Designing a minibinder for a putative nucleic acid-binding protein

A tryptophan, with its broad aromatic ring, sits on a helix at the binding site of our target, a putative nucleic acid-binding protein from Pseudomonadota. Around it lie hydrophobic side chains, loops and charged residues. The structures here are computed, and every verdict on binding is a prediction from a modelled interface, not a measurement.

Target sequence: MSLLILVAIVEVLSQRYRRPSRNDLFALVLAASEACPLLTGDRDLRAAAESEGVDVFGTLWLVTEMVRTQKISAHVARAAYQRMRDSGRRLPWDEAERLLAGLDELA

Starting binder, 70 residues: MPRVIDLEYDEETDTLLFRDEDGNLVGKAPLEQLDEALDNGLDVDEPVRLRLKNKDGSETVFIAKAKPRR

Predicted structure:
């Protein structure tokens, strides 16, 4: 897909989805063009992506996949989540633990 | 076509490393800052294909955004 076409599509989407940035919509257009999921934790971009039929994965999914593929241990993941939580991050912490506990059951 | 970026973990520094297929470091973030790194975008010129290798040898690929241009 040419750059000119990508820019035109981003312009169209920016009229439809006012809250995501143009930078966000650029990634969405590429995800749609490549038929790949989009990786974001941003609520507004997720909503736009779902409306356009693009699958979305966020931080919790990525961390879970890194544990599943053994790039990091579950202990490392839980420690990182605790540090994020202690620093005031607002993620769905119950879901984070549920996803990691599900991997322990598969082991 | 977006570049392919592999995700690695450095246990000594507790840091995620983002490398292109040639092995060049194109980004890094402490693991506890992963959410912010994804929300702000990677230090690349355009969105990238982030690649995770599954145990069965297949690959999962995602589009990750780049930091805004200056």
């Amino acid at each position: 897909m040419s750059l000119l076409i990508l820019v035109a599509i981003v312009e169209v989407l920016s009229q439809r989805y006012r809250r995501p940035s143009r930078n966000d919509l650029f990634a969405l257009v590429l995800a749609a063009s490549e038929a790949c999921p989009l990786l974001t934790g941003d609520r507004d971009l997720r909503a736009a992506a779902e409306s356009e039929g693009v699958d979305v994965f966020g931080t919790l999914w990525l961390v879970t996949e890194m544990v599943r593929t053994q790039k990091i241990s579950a202990h490392v993941a839980r420690a990182a989540y605790q540090r994020m939580r202690d620093s005031g991050r607002r993620l769905p912490w119950d879901e984070a633990e549920r996803l990691l506990a599900g991997l322990d059951e598969l082991a | 076509m977006p570049r392919v970026i592999d995700l690695e973990y450095d246990e000594e520094t507790d840091t995620l490393l983002f490398r292109d297929e040639d092995g060049n470091l194109v980004g890094k973030a402490p693991l506890e800052q992963l959410d912010e790194a994804l929300d702000n975008g990677l230090d690349v010129d355009e969105p990238v294909r982030l690649r995770l290798k599954n145990k069965d040898g297949s690959e999962t690929v995602f589009i990750a955004k780049a930091k805004p241009r200056r």

Each trial makes substitutions in the binder and is compared with the best design so far, initially the starting one.

Trial 1. Binder E36, on helix 1, forms a salt bridge with target R89, and binder T60, on strand 5, grazes target W61. Do E36D and T60V leave binding unchanged?

Result: Yes, predicted binding is about the same, and neither is kept. The shorter aspartate still pairs with target R89, while valine only brushes target W61 and E65.

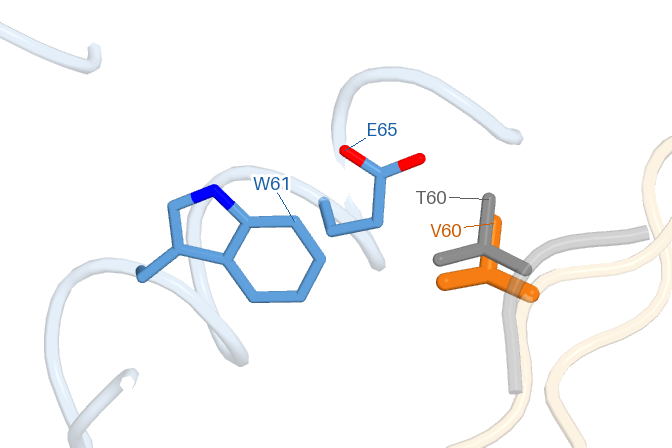
T60V beside target W61 and E65, with the old side chain gray, the new one orange and target residues blue, as in all close-ups. Dashes in these pictures mark polar contacts in a single prediction; the text counts only contacts that most of the models share.

Trial 2. Binder Y9, on strand 1, rests against target I72 and V76; binder L34, on helix 1, against target T59 and L62. Do Y9F and L34V make a better binder?

Result: No, it is predicted to be no different, and both are dropped. Phenylalanine keeps tyrosine's partners, suggesting the hydroxyl is dispensable. Valine makes only faint contact, apparently at little cost.

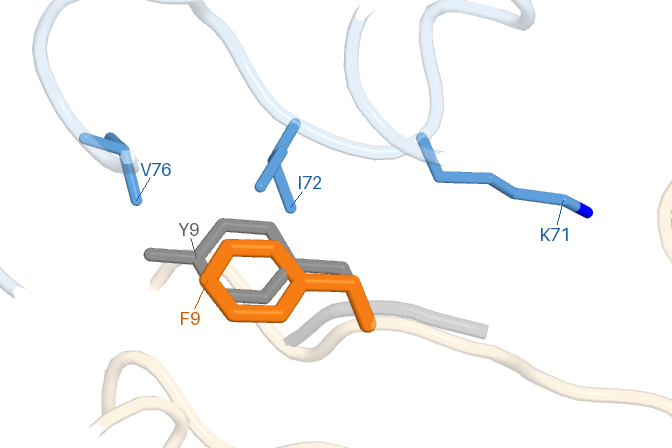
Y9F with target K71, I72 and V76.

Trial 3. Binder loop residue L31 touches target A80, and binder F62, on strand 5, lies against target P37, F57 and W61. Should we worry about L31F and F62M?

Result: No, they seem to leave predicted binding alone, and neither is kept. The new ring also reaches target V63, M66 and I72, while methionine trades target P37 and F57 for L39. Gains and losses may cancel.

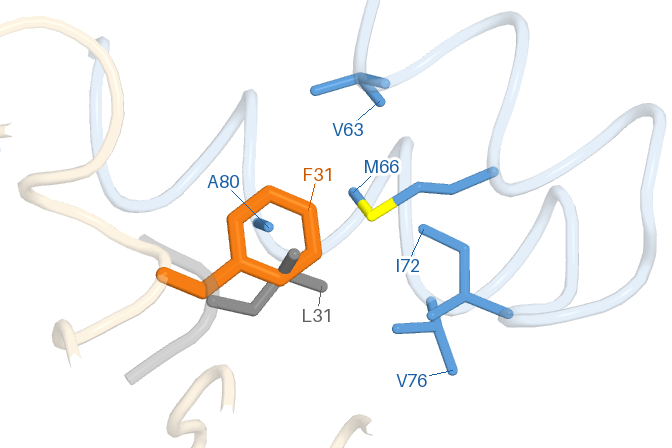
L31F among target V63, M66, I72, V76 and A80.

Trial 4. Binder I63, on strand 5, nestles among target A27, L30, A31 and L38, its backbone hydrogen-bonded to target P37 and L39. Binder Y9 meets target I72 and V76. Is binding preserved with Y9F and I63F?

Result: No, predicted binding is reduced, and the pair is discarded. The backbone bonds survive, but F63 leaves target A27 and L38 for E34 and C36. Since Y9F was tolerated in trial 2, the likelier problem is a ring too bulky for this pocket.

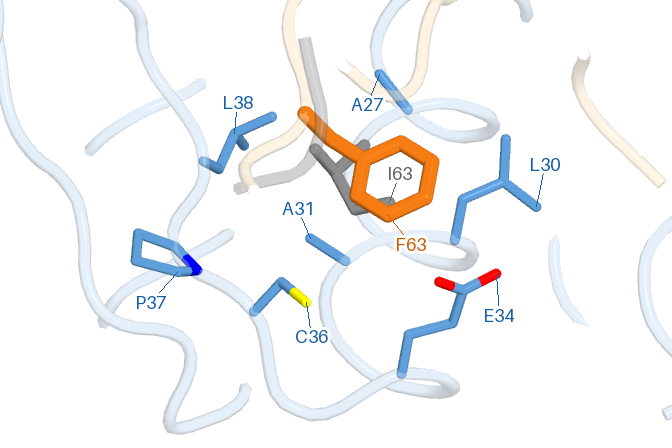
I63F with target A27, L30, A31, E34, C36 and L38.

Trial 5. Binder N54, on strand 4, hydrogen-bonds to target R68, and binder F62 contacts target P37, F57 and W61. Are N54D and F62M bad news for binding?

Result: No, the prediction is good news, and this becomes the best design so far. Aspartate turns the hydrogen bond into a salt bridge with target R68, and methionine touches target P37, L39 and W61. The charge pair is a plausible reason, though neither substitution is tested alone.

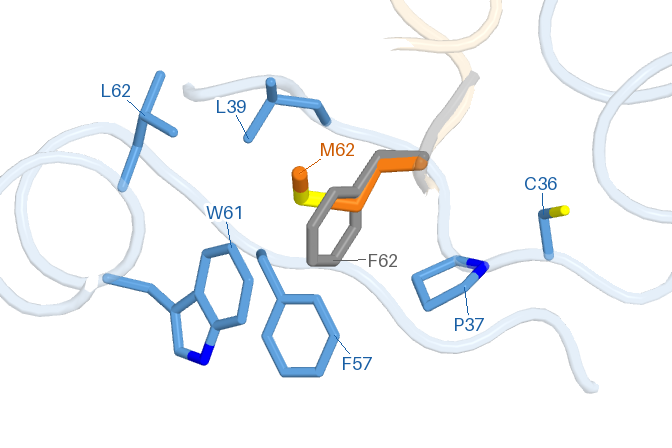
F62M with target P37, L39, F57 and W61.

Trial 6. Binder D14, on strand 2, forms a salt bridge with target R83. Binder D35, on helix 1, forms one with target R89 and touches target T59. Do D14E and D35F leave binding unchanged?

Result: No, predicted binding goes down, so both are dropped. E14 finds no stable partner. F35 lies against target T59, L60, M84 and L91, but this hydrophobic contact may not repay the lost charge pairing.

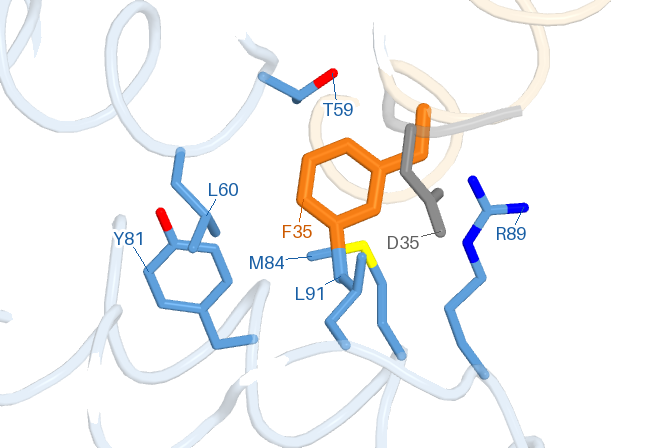
D35F with target T59, L60, M84, R89 and L91.

Trial 7. Binder D54 now pairs with target R68, and binder I63 occupies the pocket by target A27 and L38. Do D54S and I63F make a better binder?

Result: No, a far worse one by prediction, and it is set aside. Serine touches target T69 but gives up the salt bridge, and F63 again shifts toward target E34 and C36. The two effects probably add up.

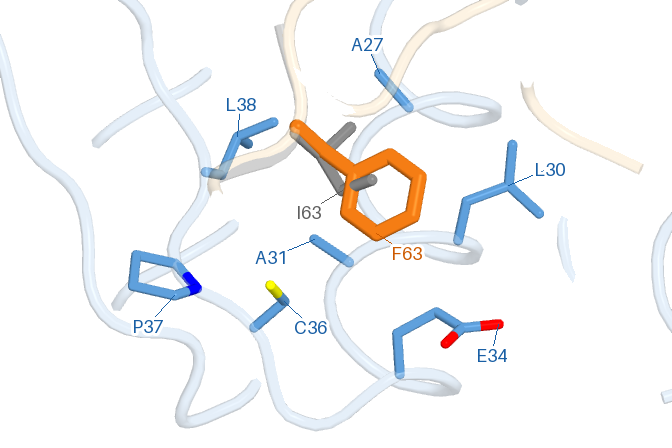
I63F, here made alongside D54S, with target A27, L30, A31 and L38.

Trial 8. Binder E36 pairs with target R89, and binder I63 sits in its pocket. Is there cause for concern over E36K and I63F?

Result: Yes, binding is predicted to worsen greatly, and neither is kept. Lysine puts a positive charge beside target R89, and that repulsion likely compounds the poor fit of F63.

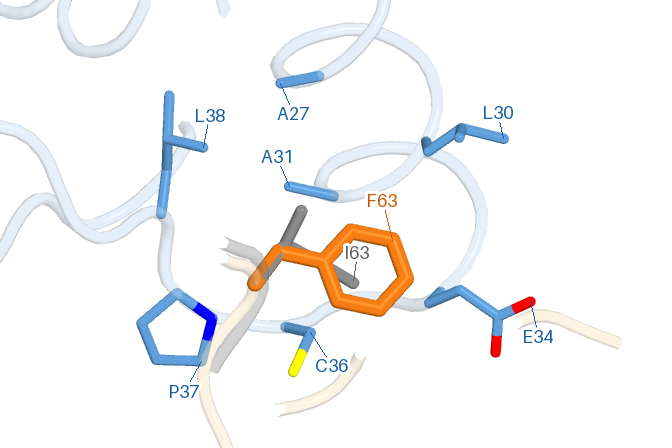
I63F, here made alongside E36K, with target A31, E34, C36 and P37.

Trial 9. Binder Y9 touches target I72 and V76, and binder L38, on helix 1, touches target L39, T59 and L62. Is binding preserved with Y9R and L38I?

Result: Yes, the model has it essentially preserved, and the best design so far stands. Arginine retains only target I72, and isoleucine only target L39. Binder L7 and L31 pick up hydrophobic contacts, which may compensate.

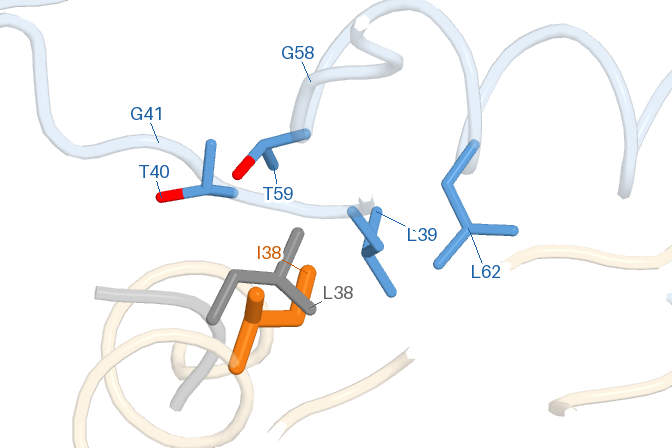
L38I with target L39, T59 and L62.

Trial 10. Binder D39, on helix 1, hydrogen-bonds to the backbone of target G41 and D42, while binder A64, on strand 5, skims target L39. Do D39E and A64D spell trouble for binding?

Result: Yes, predicted binding is worse, and both are discarded. E39 loses those hydrogen bonds and pairs with target R89, whose salt bridge to binder E36 disappears. D64 lands against target D24, and repulsion between these acids is a likely contributor.

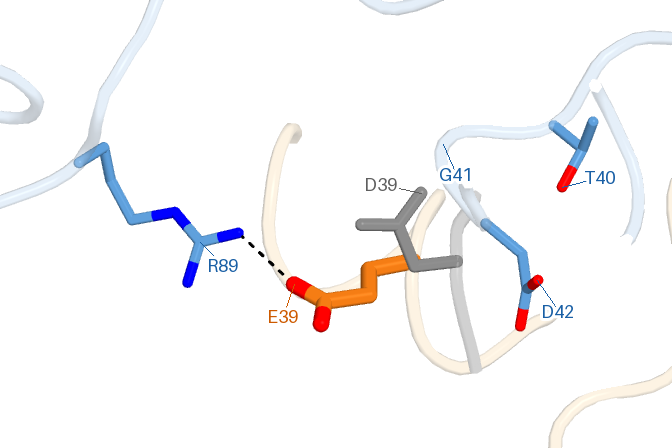
D39E with target T40, G41, D42 and R89.

Trial 11. Binder D14 pairs with target R83, and binder loop residue K65 with target D24. Do D14S and K65R leave binding unchanged?

Result: No, computed binding falls, so neither is kept. Serine scarcely reaches target R83, while arginine maintains the salt bridge to target D24. Hydrogen bonds from binder D39 and K55 also vanish, and the contacts do not single out a cause.

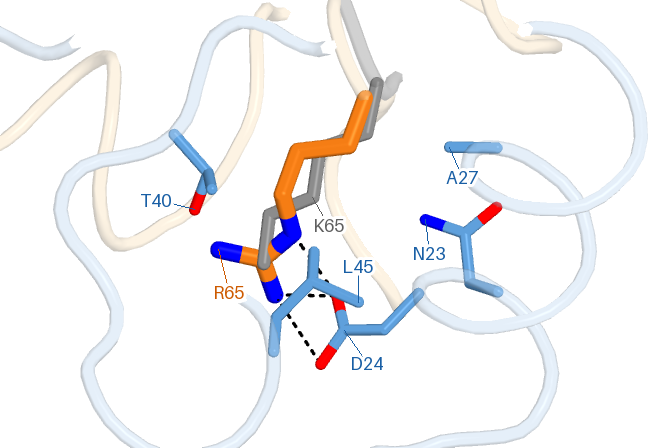
K65R with target N23, D24 and A27.

Trial 12. Binder M62 lies against target P37, L39 and W61, and binder loop residue A66 hydrogen-bonds through its backbone to target N23. Do M62F and A66L improve the binder?

Result: No, it is predicted to be far worse, and both are dropped. Phenylalanine keeps methionine's partners and adds target L62, but L66 has no lasting contact. Leucine may dislodge this loop from target N23, although binder D39 also loses its hold on target G41.

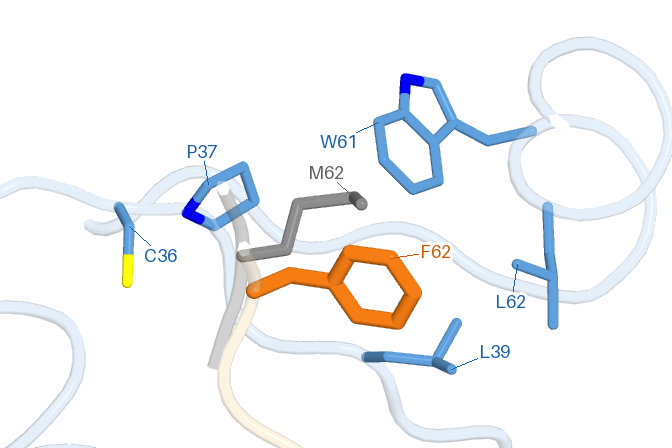
M62F with target P37, L39, W61 and L62.

Trial 13. Binder D14 pairs with target R83, and binder I63 contacts target A27, L30, A31 and L38. Should D14N and I63V worry us?

Result: No, predicted binding stays much the same, and neither is carried forward. Valine, branched and hydrophobic like isoleucine, keeps all its contacts. Asparagine gives up the salt bridge to target R83, so that loss alone probably does not explain trials 6 and 11.

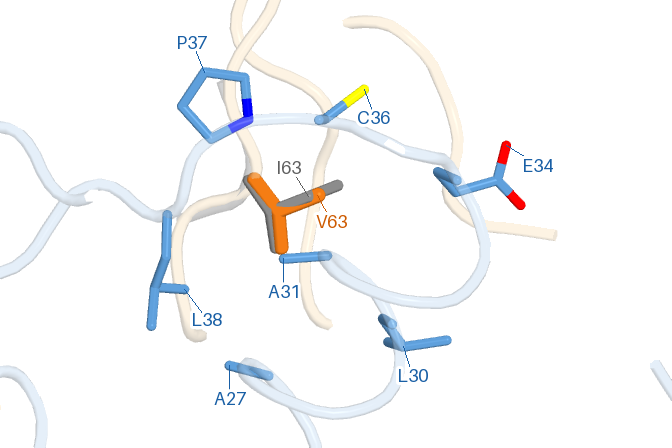
I63V with target A27, L30, A31 and L38.

Trial 14. Binder L38 touches target L39, T59 and L62, and binder D39 bonds to the backbone of target G41 and D42. Is binding preserved with L38I and D39G?

Result: Yes, it is predicted to hold about level, and neither is kept. Isoleucine meets target L39, T40 and T59, while glycine makes no sustained contact. The D39 hydrogen bonds look expendable, which points further toward A64D in trial 10.

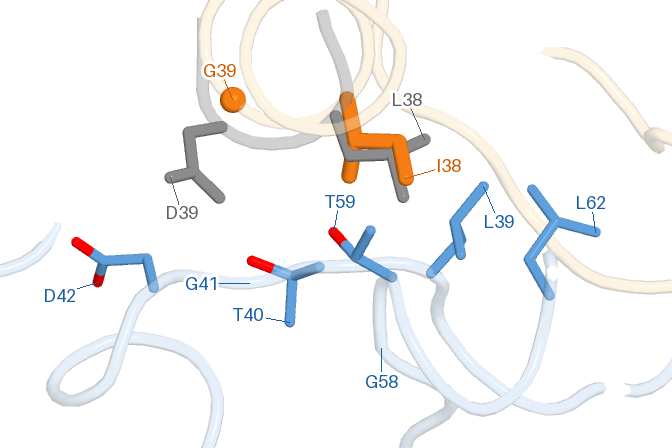
L38I and D39G with target L39, T40, G41, D42 and T59.

Trial 15. In the binder's loops, E32 forms a salt bridge with target R83 and a backbone hydrogen bond to target R89, and K55 hydrogen-bonds to target Q70. Are E32T and K55D bad news?

Result: No, the prediction is neither good nor bad, and both are left behind. Threonine keeps the backbone bond and rests on target A80 and R83, while aspartate hardly meets target Q70. Neither original side chain seems essential.

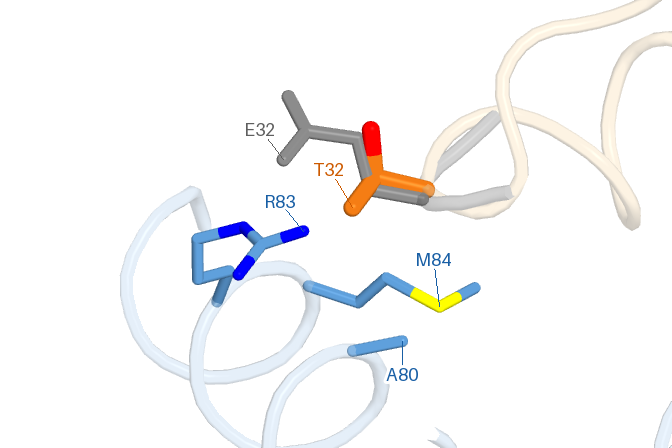
E32T with target A80, R83 and M84.

Trial 16. Binder L38 contacts target L39, T59 and L62, and binder M62 contacts target P37, L39 and W61. Do L38I and M62W leave binding unchanged?

Result: No, predicted binding goes up, giving a new best design so far. Isoleucine holds only target L39. Tryptophan leaves target W61 but spreads across target P37, L39, F57, L62 and E65. Earlier pairs containing L38I made little difference, so this broad coverage is the likelier source, though it is not isolated.

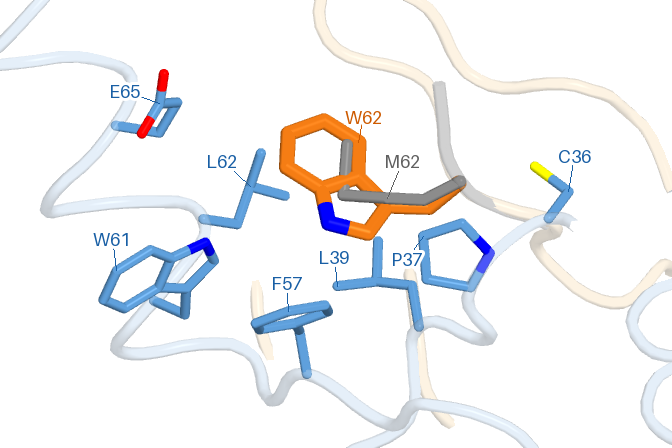
M62W with target P37, L39, F57, W61, L62 and E65.

Trial 17. Binder E36 pairs with target R89, and binder I63 now sits among target A27, A31, C36 and L38. Do E36D and I63S make a better binder?

Result: No, the model makes it far worse, and neither is kept. Aspartate retains the salt bridge, as in trial 1. Serine keeps the backbone bonds and adds a hydrogen bond to the backbone of target A27, but a small polar group probably fills this hydrophobic pocket poorly.

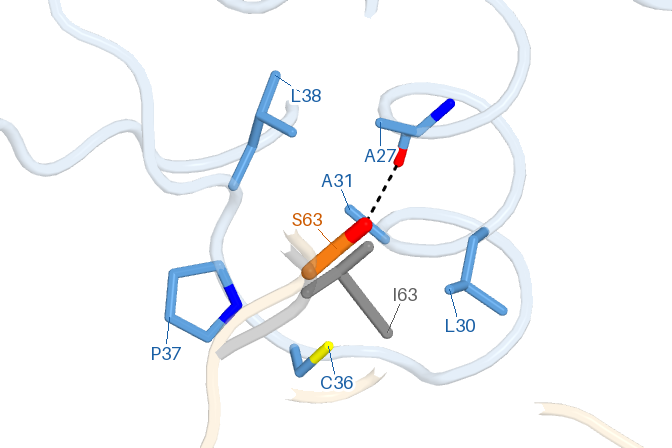
I63S with target A27, L30, A31 and L38.

The best design overall comes from trial 16. It differs from the start by L38I, N54D and F62W, and is predicted to bind far better.

Final binder: MPRVIDLEYDEETDTLLFRDEDGNLVGKAPLEQLDEAIDNGLDVDEPVRLRLKDKDGSETVWIAKAKPRR

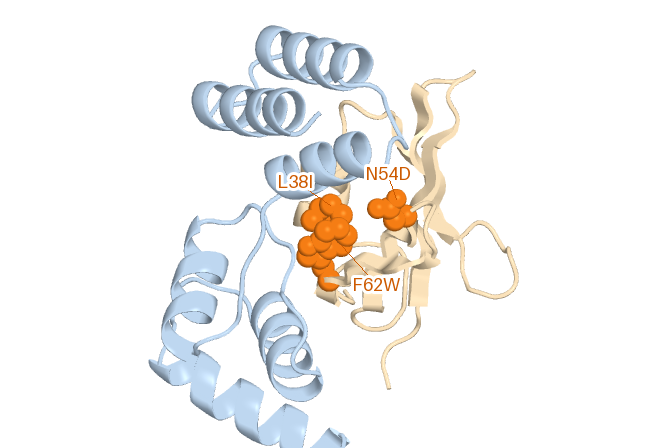
The final complex, target pale blue and binder pale orange, with side chains that differ from the start as orange spheres.

What does this target want? With every substitution tested in a pair, the lessons are inferences. The predictions favor a binder strand hydrogen-bonded to the backbone of target P37 and L39, with isoleucine or valine at binder position 63 and a broad tryptophan at 62. They favor acids at binder 54, facing target R68, and at 35 and 36, facing target R89. Binder positions 9, 32, 38 and 55 appear more forgiving.

The predictions argue against phenylalanine or serine at binder 63, and against like charges: lysine at binder 36 beside target R89, or aspartate at binder 64 beside target D24. They also favor keeping alanine at binder 66, where the backbone meets target N23.